The target is a C40 family peptidase from Clostridiaceae.

Target sequence: MWKIWGDGFLKVKVNDTYGYLPVEGSATVTATDEETLKALEEKAQAQSTVNFRQSIVTYALQFVGGRYSYGGSDPHTGVDCSGFTRYVMQHAAGLSISRSSGGQASQGRSVSADQMRPGDLIFYGSGSSINHVAMYIGNGEVVHSSTYSTGIKTSPWNYRTPVKIVNVLGD

Starting minibinder sequence: QKEYEIYRMSDNYYFYFQLKDGKWVLYRLVEADGELYLVATQLAVGDTIEEALEKYFKKNPFFKRIYEKNQ

Modelled complex:
Amino acid sequence: MWKIWGDGFLKVKVNDTYGYLPVEGSATVTATDEETLKALEEKAQAQSTVNFRQSIVTYALQFVGGRYSYGGSDPHTGVDCSGFTRYVMQHAAGLSISRSSGGQASQGRSVSADQMRPGDLIFYGSGSSINHVAMYIGNGEVVHSSTYSTGIKTSPWNYRTPVKIVNVLGD
Amino acid sequence: QKEYEIYRMSDNYYFYFQLKDGKWVLYRLVEADGELYLVATQLAVGDTIEEALEKYFKKNPFFKRIYEKNQ
Repeated sequence: MWKIWGDGFLKVKVNDTYGYLPVEGSATVTATDEETLKALEEKAQAQSTVNFRQSIVTYALQFVGGRYSYGGSDPHTGVDCSGFTRYVMQHAAGLSISRSSGGQASQGRSVSADQMRPGDLIFYGSGSSINHVAMYIGNGEVVHSSTYSTGIKTSPWNYRTPVKIVNVLGD
Repeated sequence: QKEYEIYRMSDNYYFYFQLKDGKWVLYRLVEADGELYLVATQLAVGDTIEEALEKYFKKNPFFKRIYEKNQ
């Protein structure tokens, strides 16, 4: 253990040196080799990413049962497919994306189906033409404002063949 | 006159700021299995804590969104 609890300083070892890290409150700081530290850092970053993406999905899922409305932009009163994803990203992620599904499809990095993560957007259409968007929520499912008759609901991610899958969140 | 600060970015991820030679240097603290690890790589440097953090977030907008959501 390389730290000093409760004294306003932590003793740390990074590589081959010792130092004192001034802090408030108590904490445990453990030094380790560079390779292990990189792995732990990557794990912590990944967990923060997972938690954030889950919070976006949880936010989106509150609207299941809501109304579809062509041109609608607010799931409380009625929303179309790209209006729903835009609203969710703005309010849950602080991210502004295009009003149209076609525009949204160009606002990030394309990912393969085996690499998609909750919060990624899945685009559907005819050929290369995009006419629908949904948000991947994990476990092979999406949430979307689907049709006038079905509203905001979940569906299998491949209920239609996806044209493109995009990471719009930038991680 | 503090010479350090810790901001929580998320459950497992903290910002540590240290005043060094008149500048605020931003580092990362990561939590795993109840232990806290200091990553010695300097993430940003600024004349103030806020400036250092803004420089980091300009390069890392995804983590800016995580930070802001957790506030």

Nothing here was assayed: all structures and effects on binding are model predictions.

## Candidate 1: Ala40→Ser and Phe63→Met

Ala40→Ser adds a hydroxyl to the binder's fourth strand, and Phe63→Met replaces a ring in its second helix with a flexible chain. The starting design has no reliable placement on the target, so neither original residue has known contacts. Following these mutations, the complex is predicted to be about equally stable. The placement stays uncertain, and the starting design remains the current lead.

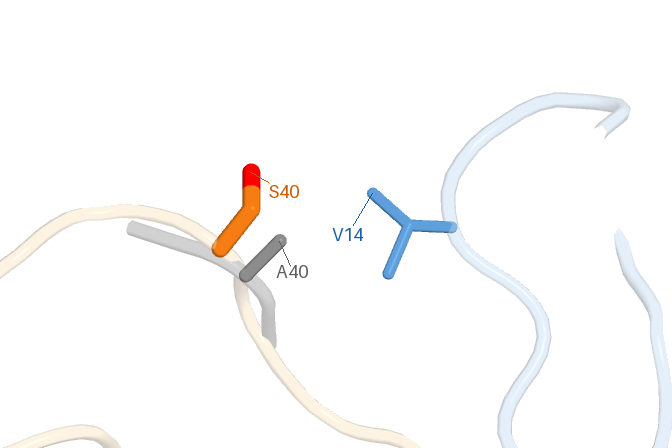
Ala40→Ser near target Val14, with the old side chain in gray, the new one in orange and target residues in blue. Dashes in these pictures mark polar contacts in a single prediction; the text counts only contacts that most of the models share.

## Candidate 2: Tyr4→Leu and Lys69→Leu

Leucine replaces binder Tyr4 in the first strand and Lys69 in the second helix, neither of which has an established partner. With both substitutions, affinity for the target is predicted to decrease. No dependable pose emerges to show whether losing the ring or the charge matters more, and the pair is dropped.

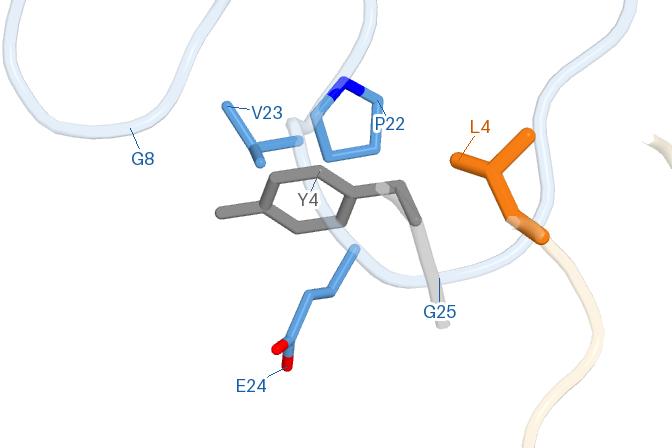
Tyr4→Leu with target Gly8 and Pro22 to Gly25.

## Candidate 3: Gly34→Tyr and Leu36→Asn

Gly34→Tyr adds bulk to a binder loop, and Leu36→Asn makes a fourth-strand position polar; the original contacts are unknown. With these mutations, the binder is expected to hold the target less firmly. Its position remains unresolved. Glycine often enables tight turns and asparagine is a poor strand former, so either change might strain the fold. Neither is kept.

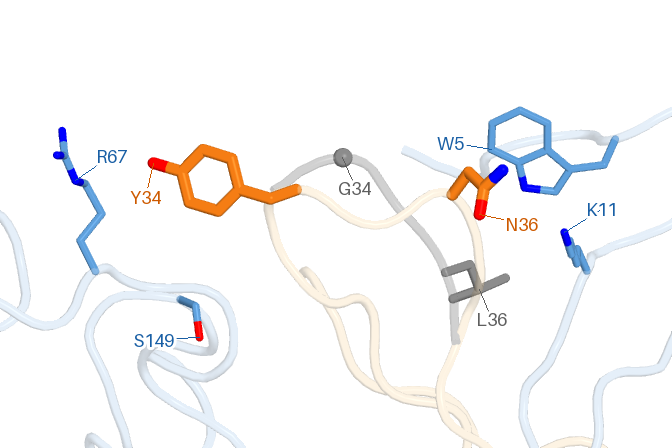
Gly34→Tyr and Leu36→Asn with target Trp5, Lys11, Arg67 and Ser149, the old binder overlaid on the new pose.

## Candidate 4: Ile66→Trp

Binder Ile66, in the second helix, has no assignable contacts. If the binder is given the much larger tryptophan here, it is predicted to bind the target worse. The model still cannot place it convincingly, so the extra hydrophobic surface brings no evident benefit. Isoleucine stays.

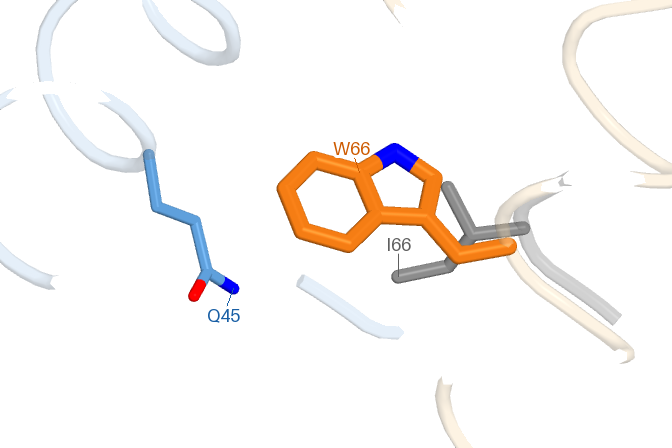
Ile66→Trp near target Gln45, the old binder overlaid on the new pose.

## Candidate 5: Phe62→Ile and Arg65→Lys

These mutations preserve hydrophobicity at binder position 62 and positive charge at 65, second-helix sites whose partners are undetermined. Following the double mutation, the modelled complex is less stable. Docking remains ambiguous. The flat ring or the guanidinium group may offer something its replacement lacks, and both original residues are retained.

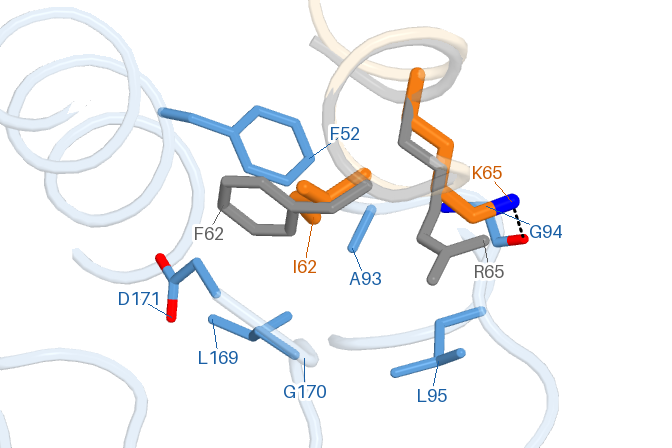
Phe62→Ile and Arg65→Lys with target Phe52, Ala93 to Leu95 and Leu169 to Asp171.

## Candidate 6: Ile66→Leu

Ile66→Leu moves a side-chain branch without changing size, at the same second-helix position of unknown contacts. In this case, affinity is expected to decrease. There is again no trustworthy pose, but since tryptophan also fares worse, the position may depend on isoleucine's particular shape. The current lead is unchanged.

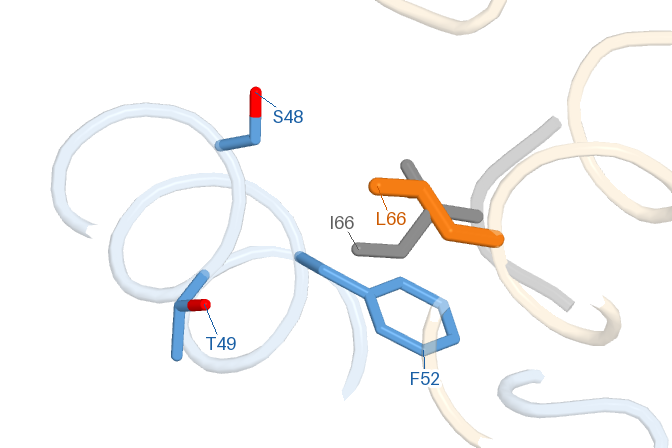
Ile66→Leu with target Ser48, Thr49 and Phe52.

## Candidate 7: Ile6→Phe and Tyr37→Arg

Ile6→Phe adds a ring to the binder's first strand, while Tyr37→Arg trades one for a charge in the fourth. Neither starting residue can be matched to a target partner. With this pair, the binder is predicted to hold the target less firmly. No settled interface is available to explain the decline, and the pair is discarded.

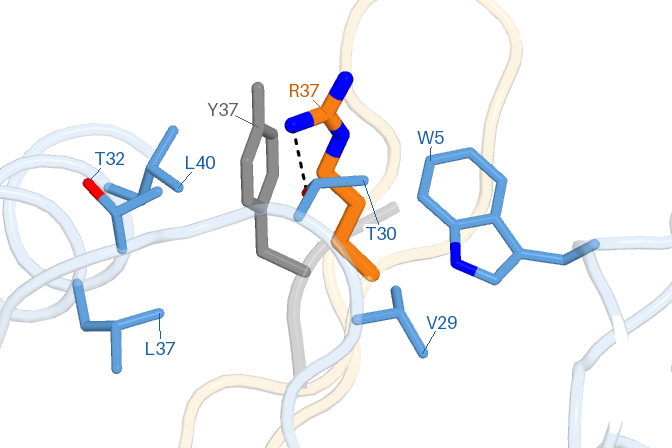
Tyr37→Arg with target Trp5, Val29, Thr30, Thr32, Leu37 and Leu40.

## Candidate 8: Tyr4→Phe and Phe62→Arg

Tyr4→Phe removes a hydroxyl from the first strand, and Phe62→Arg puts a charge in the second helix; the original contacts remain undefined. Given both, the binder is predicted to bind worse. Its pose is still unclear. Each position has now featured in two unfavorable pairs, which suggests sensitivity without isolating either. Both mutations are set aside.

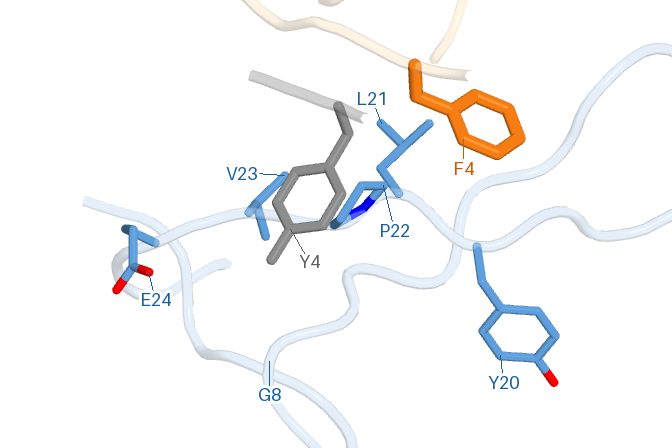
Tyr4→Phe with target Gly8 and Tyr20 to Glu24.

## Candidate 9: Tyr13→Met

Binder Tyr13 lies in the second strand and has no identifiable partner. Following Tyr13→Met, the complex is predicted to be far more stable. The binder now adopts a well-defined pose, with Met13 resting against Ala44 and Gln45 on a target helix. A slender, flexible side chain can plausibly settle over the small alanine where a rigid ring would hold the surfaces apart. This candidate becomes the current lead.

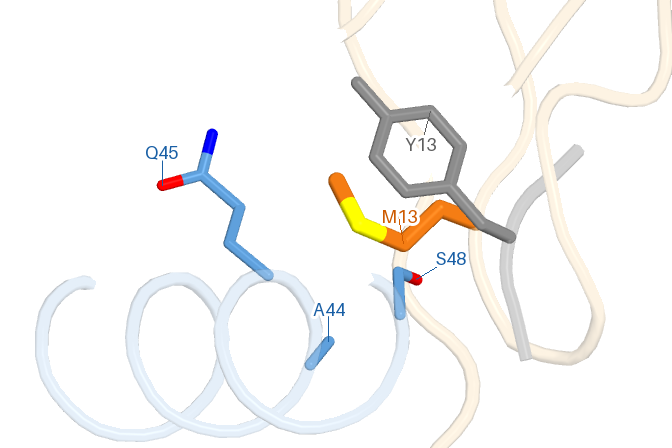
Tyr13→Met with target Ala44, Gln45 and Ser48.

## Candidate 10: Tyr4→Val

In the current lead, first-strand Tyr4 lies against target Leu10. On mutation to valine, the computed affinity decreases. Val4 loses that contact and only grazes target Pro22, Val23, Gly25, Ser26 and Ala27. Shorter reach may contribute, although the earlier leucine and phenylalanine variants, each paired with another mutation, leave open whether the hydroxyl also matters. Tyrosine is kept.

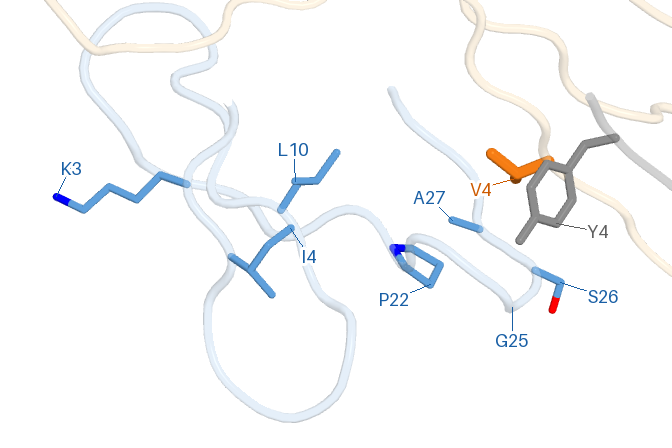
Tyr4→Val with target Leu10, Pro22 and Gly25 to Ala27.

## Candidate 11: Glu35→Lys

Binder Glu35, in the fourth strand, hydrogen-bonds to Thr30 in a target loop. With Glu35→Lys, the binder is expected to hold the target more firmly. Lys35 leans against Thr30 without the hydrogen bond. Its long aliphatic stem may suit the threonine's methyl group, and an exposed hydrogen bond can be worth little in competition with water, though the charge reversal could also contribute. Lys35 joins Met13 in the current lead.

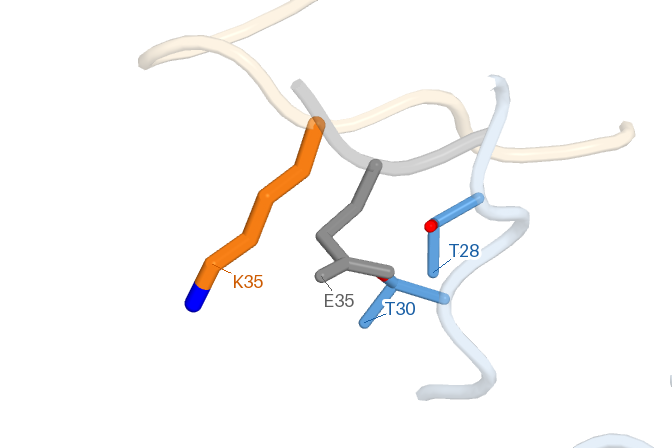
Glu35→Lys with target Thr28 and Thr30.

## Candidate 12: Glu3→Tyr

Glu3 sits in a loop near the binder's N-terminus and makes no lasting contact with the target. If given Glu3→Tyr, the binder is expected to bind about as well as before. Tyr3 finds no regular partner either. The pose shifts and brings binder Ile6 against target Leu21, apparently without net benefit, and the mutation is not adopted.

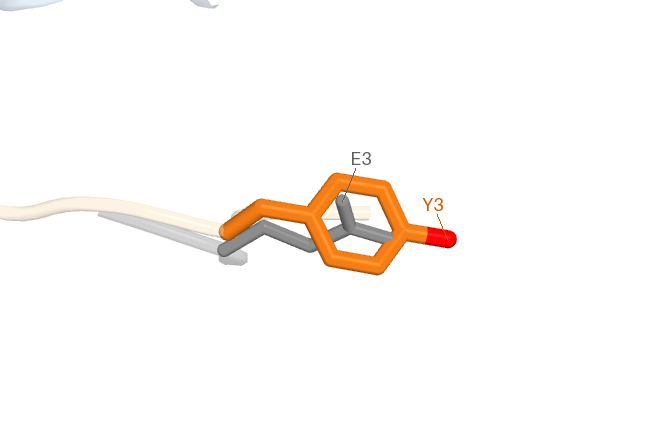
Glu3→Tyr, the old binder overlaid on the new pose, with no target residue near enough to draw.

## Candidate 13: Tyr14→Phe

Second-strand Tyr14 has no persistent target contact in the current lead. Following Tyr14→Phe, the computed complex is about equally stable. Phe14 is similarly unengaged, suggesting that the hydroxyl contributes little here. The current lead keeps its tyrosine.

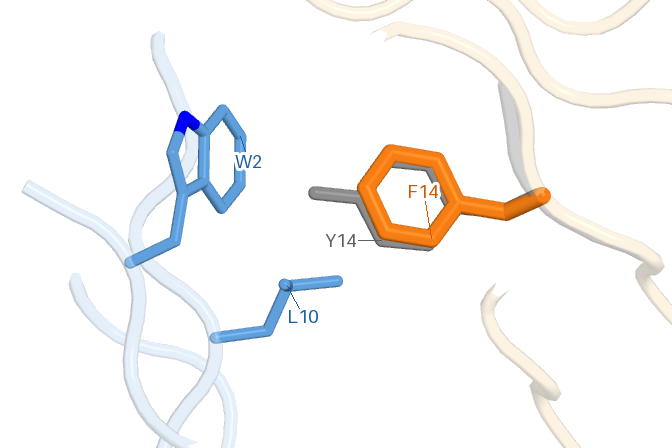
Tyr14→Phe with target Trp2 and Leu10, the old binder overlaid on the new pose.

## Candidate 14: Val30→Gln

Binder Val30, in the third strand, nestles against Leu40 and Glu41 of the target helix. In the event of Val30→Gln, affinity is predicted to fall sharply. The binder no longer has a credible pose. A compact, strand-favoring hydrophobic residue appears to suit this spot, whereas a longer amide may crowd the helix or be buried without hydrogen-bond partners. Valine stays.

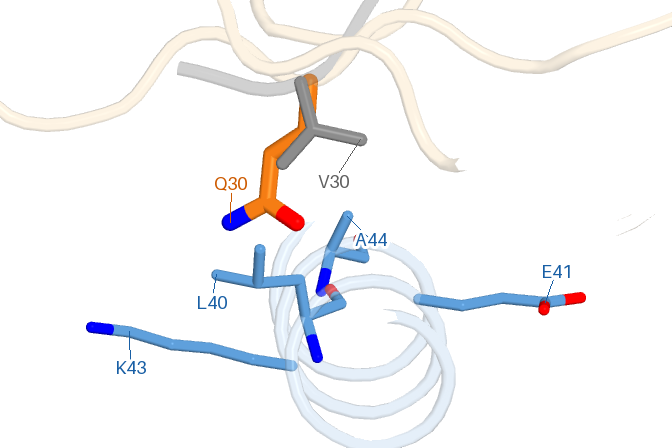
Val30→Gln with target Leu40, Glu41, Lys43 and Ala44.

## Candidate 15: Tyr16→Leu

Tyr16, in the binder's second strand, does not consistently touch the target. With Tyr16→Leu, the binder is predicted to hold the target about as firmly. Leu16 also lacks a stable partner, although the pose moves and binder Val30 reaches target Ala44. That added contact seems insufficient to make a difference, and the current lead stands.

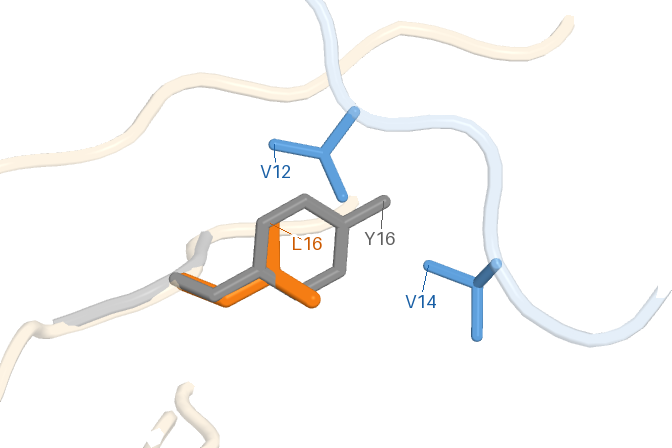
Tyr16→Leu with target Val12 and Val14, the old binder overlaid on the new pose.

## Candidate 16: Tyr7→Arg and Gln42→Asn

Tyr7→Arg introduces a charge in the binder's first strand, and Gln42→Asn shortens a loop side chain. Neither original residue maintains a target contact. Given both mutations, the binder is expected to bind the target better. The new residues do not engage the target steadily either, but the pose shifts. Binder Asp11 gains a hydrogen bond to target Ser48, binder Val30 exchanges target Glu41 for Ala44, and binder Arg65 loses its hydrogen bond to the backbone of target Leu169. The benefit therefore appears indirect and cannot be assigned to either mutation alone. Both are carried forward.

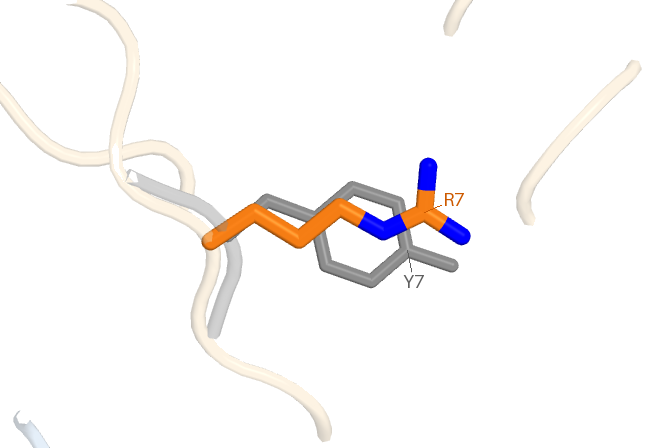
Tyr7→Arg, the old binder overlaid on the new pose, with no target residue near enough to draw.

## The resulting design

Candidate 16 is the best overall, combining Tyr7→Arg, Tyr13→Met, Glu35→Lys and Gln42→Asn. It is predicted to bind far better than the starting design, through a confidently modelled interface.

Final sequence: QKEYEIRRMSDNMYFYFQLKDGKWVLYRLVEADGKLYLVATNLAVGDTIEEALEKYFKKNPFFKRIYEKNQ

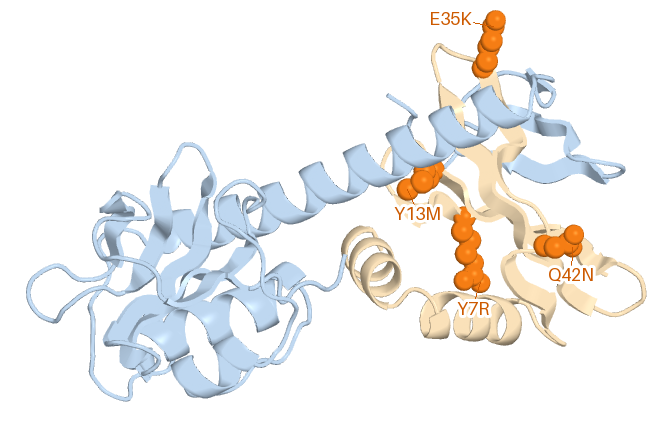
The final complex, with the target in pale blue, the binder in pale orange and side chains that differ from the start as orange spheres.

## What the predictions favor

The predictions favor a binder whose sheet covers the target helix running through Leu37 to Phe52. Nonpolar side chains of modest bulk suit the area around target Ala44: flexible Met13, the decisive change, and compact Val30. Polar groups flank them, with binder Arg28 forming a salt bridge to target Glu41, Ser10 hydrogen-bonding to Ser48, and Asp11 to both Ser48 and Asn51.

The binder's fourth strand extends the interface. Leu36 makes a backbone-to-backbone hydrogen bond with target Thr30, where neighboring Lys35 is preferred to glutamate. The ring of binder Tyr37 meets target Thr30, Thr32, Leu37 and Leu40, while Val39 abuts Glu41. In the second strand, Tyr14 reaches target Trp2 in the final pose.

Target Phe52 is surrounded by hydrophobic and long-chain residues from the binder's second helix: Phe62, Arg65, Ile66 and Lys69. Phe62 also covers target Thr49 and Leu169 to Asp171, Arg65 touches Leu95, Ile66 touches Ser48, and Lys69 hydrogen-bonds to the backbone of Ala92. Nearby, binder Phe63 contacts target Gln45.

The predictions argue most strongly against tyrosine at binder position 13 and glutamine at 30. They also disfavor valine at 4 and, as tested before a pose was established, tryptophan or leucine at 66. Evidence for preserving Leu36, Tyr37, Phe62, Arg65 and Lys69 is less direct, resting on their modelled contacts and on paired mutations. The substitutions tried at positions 3, 14 and 16 make little predicted difference.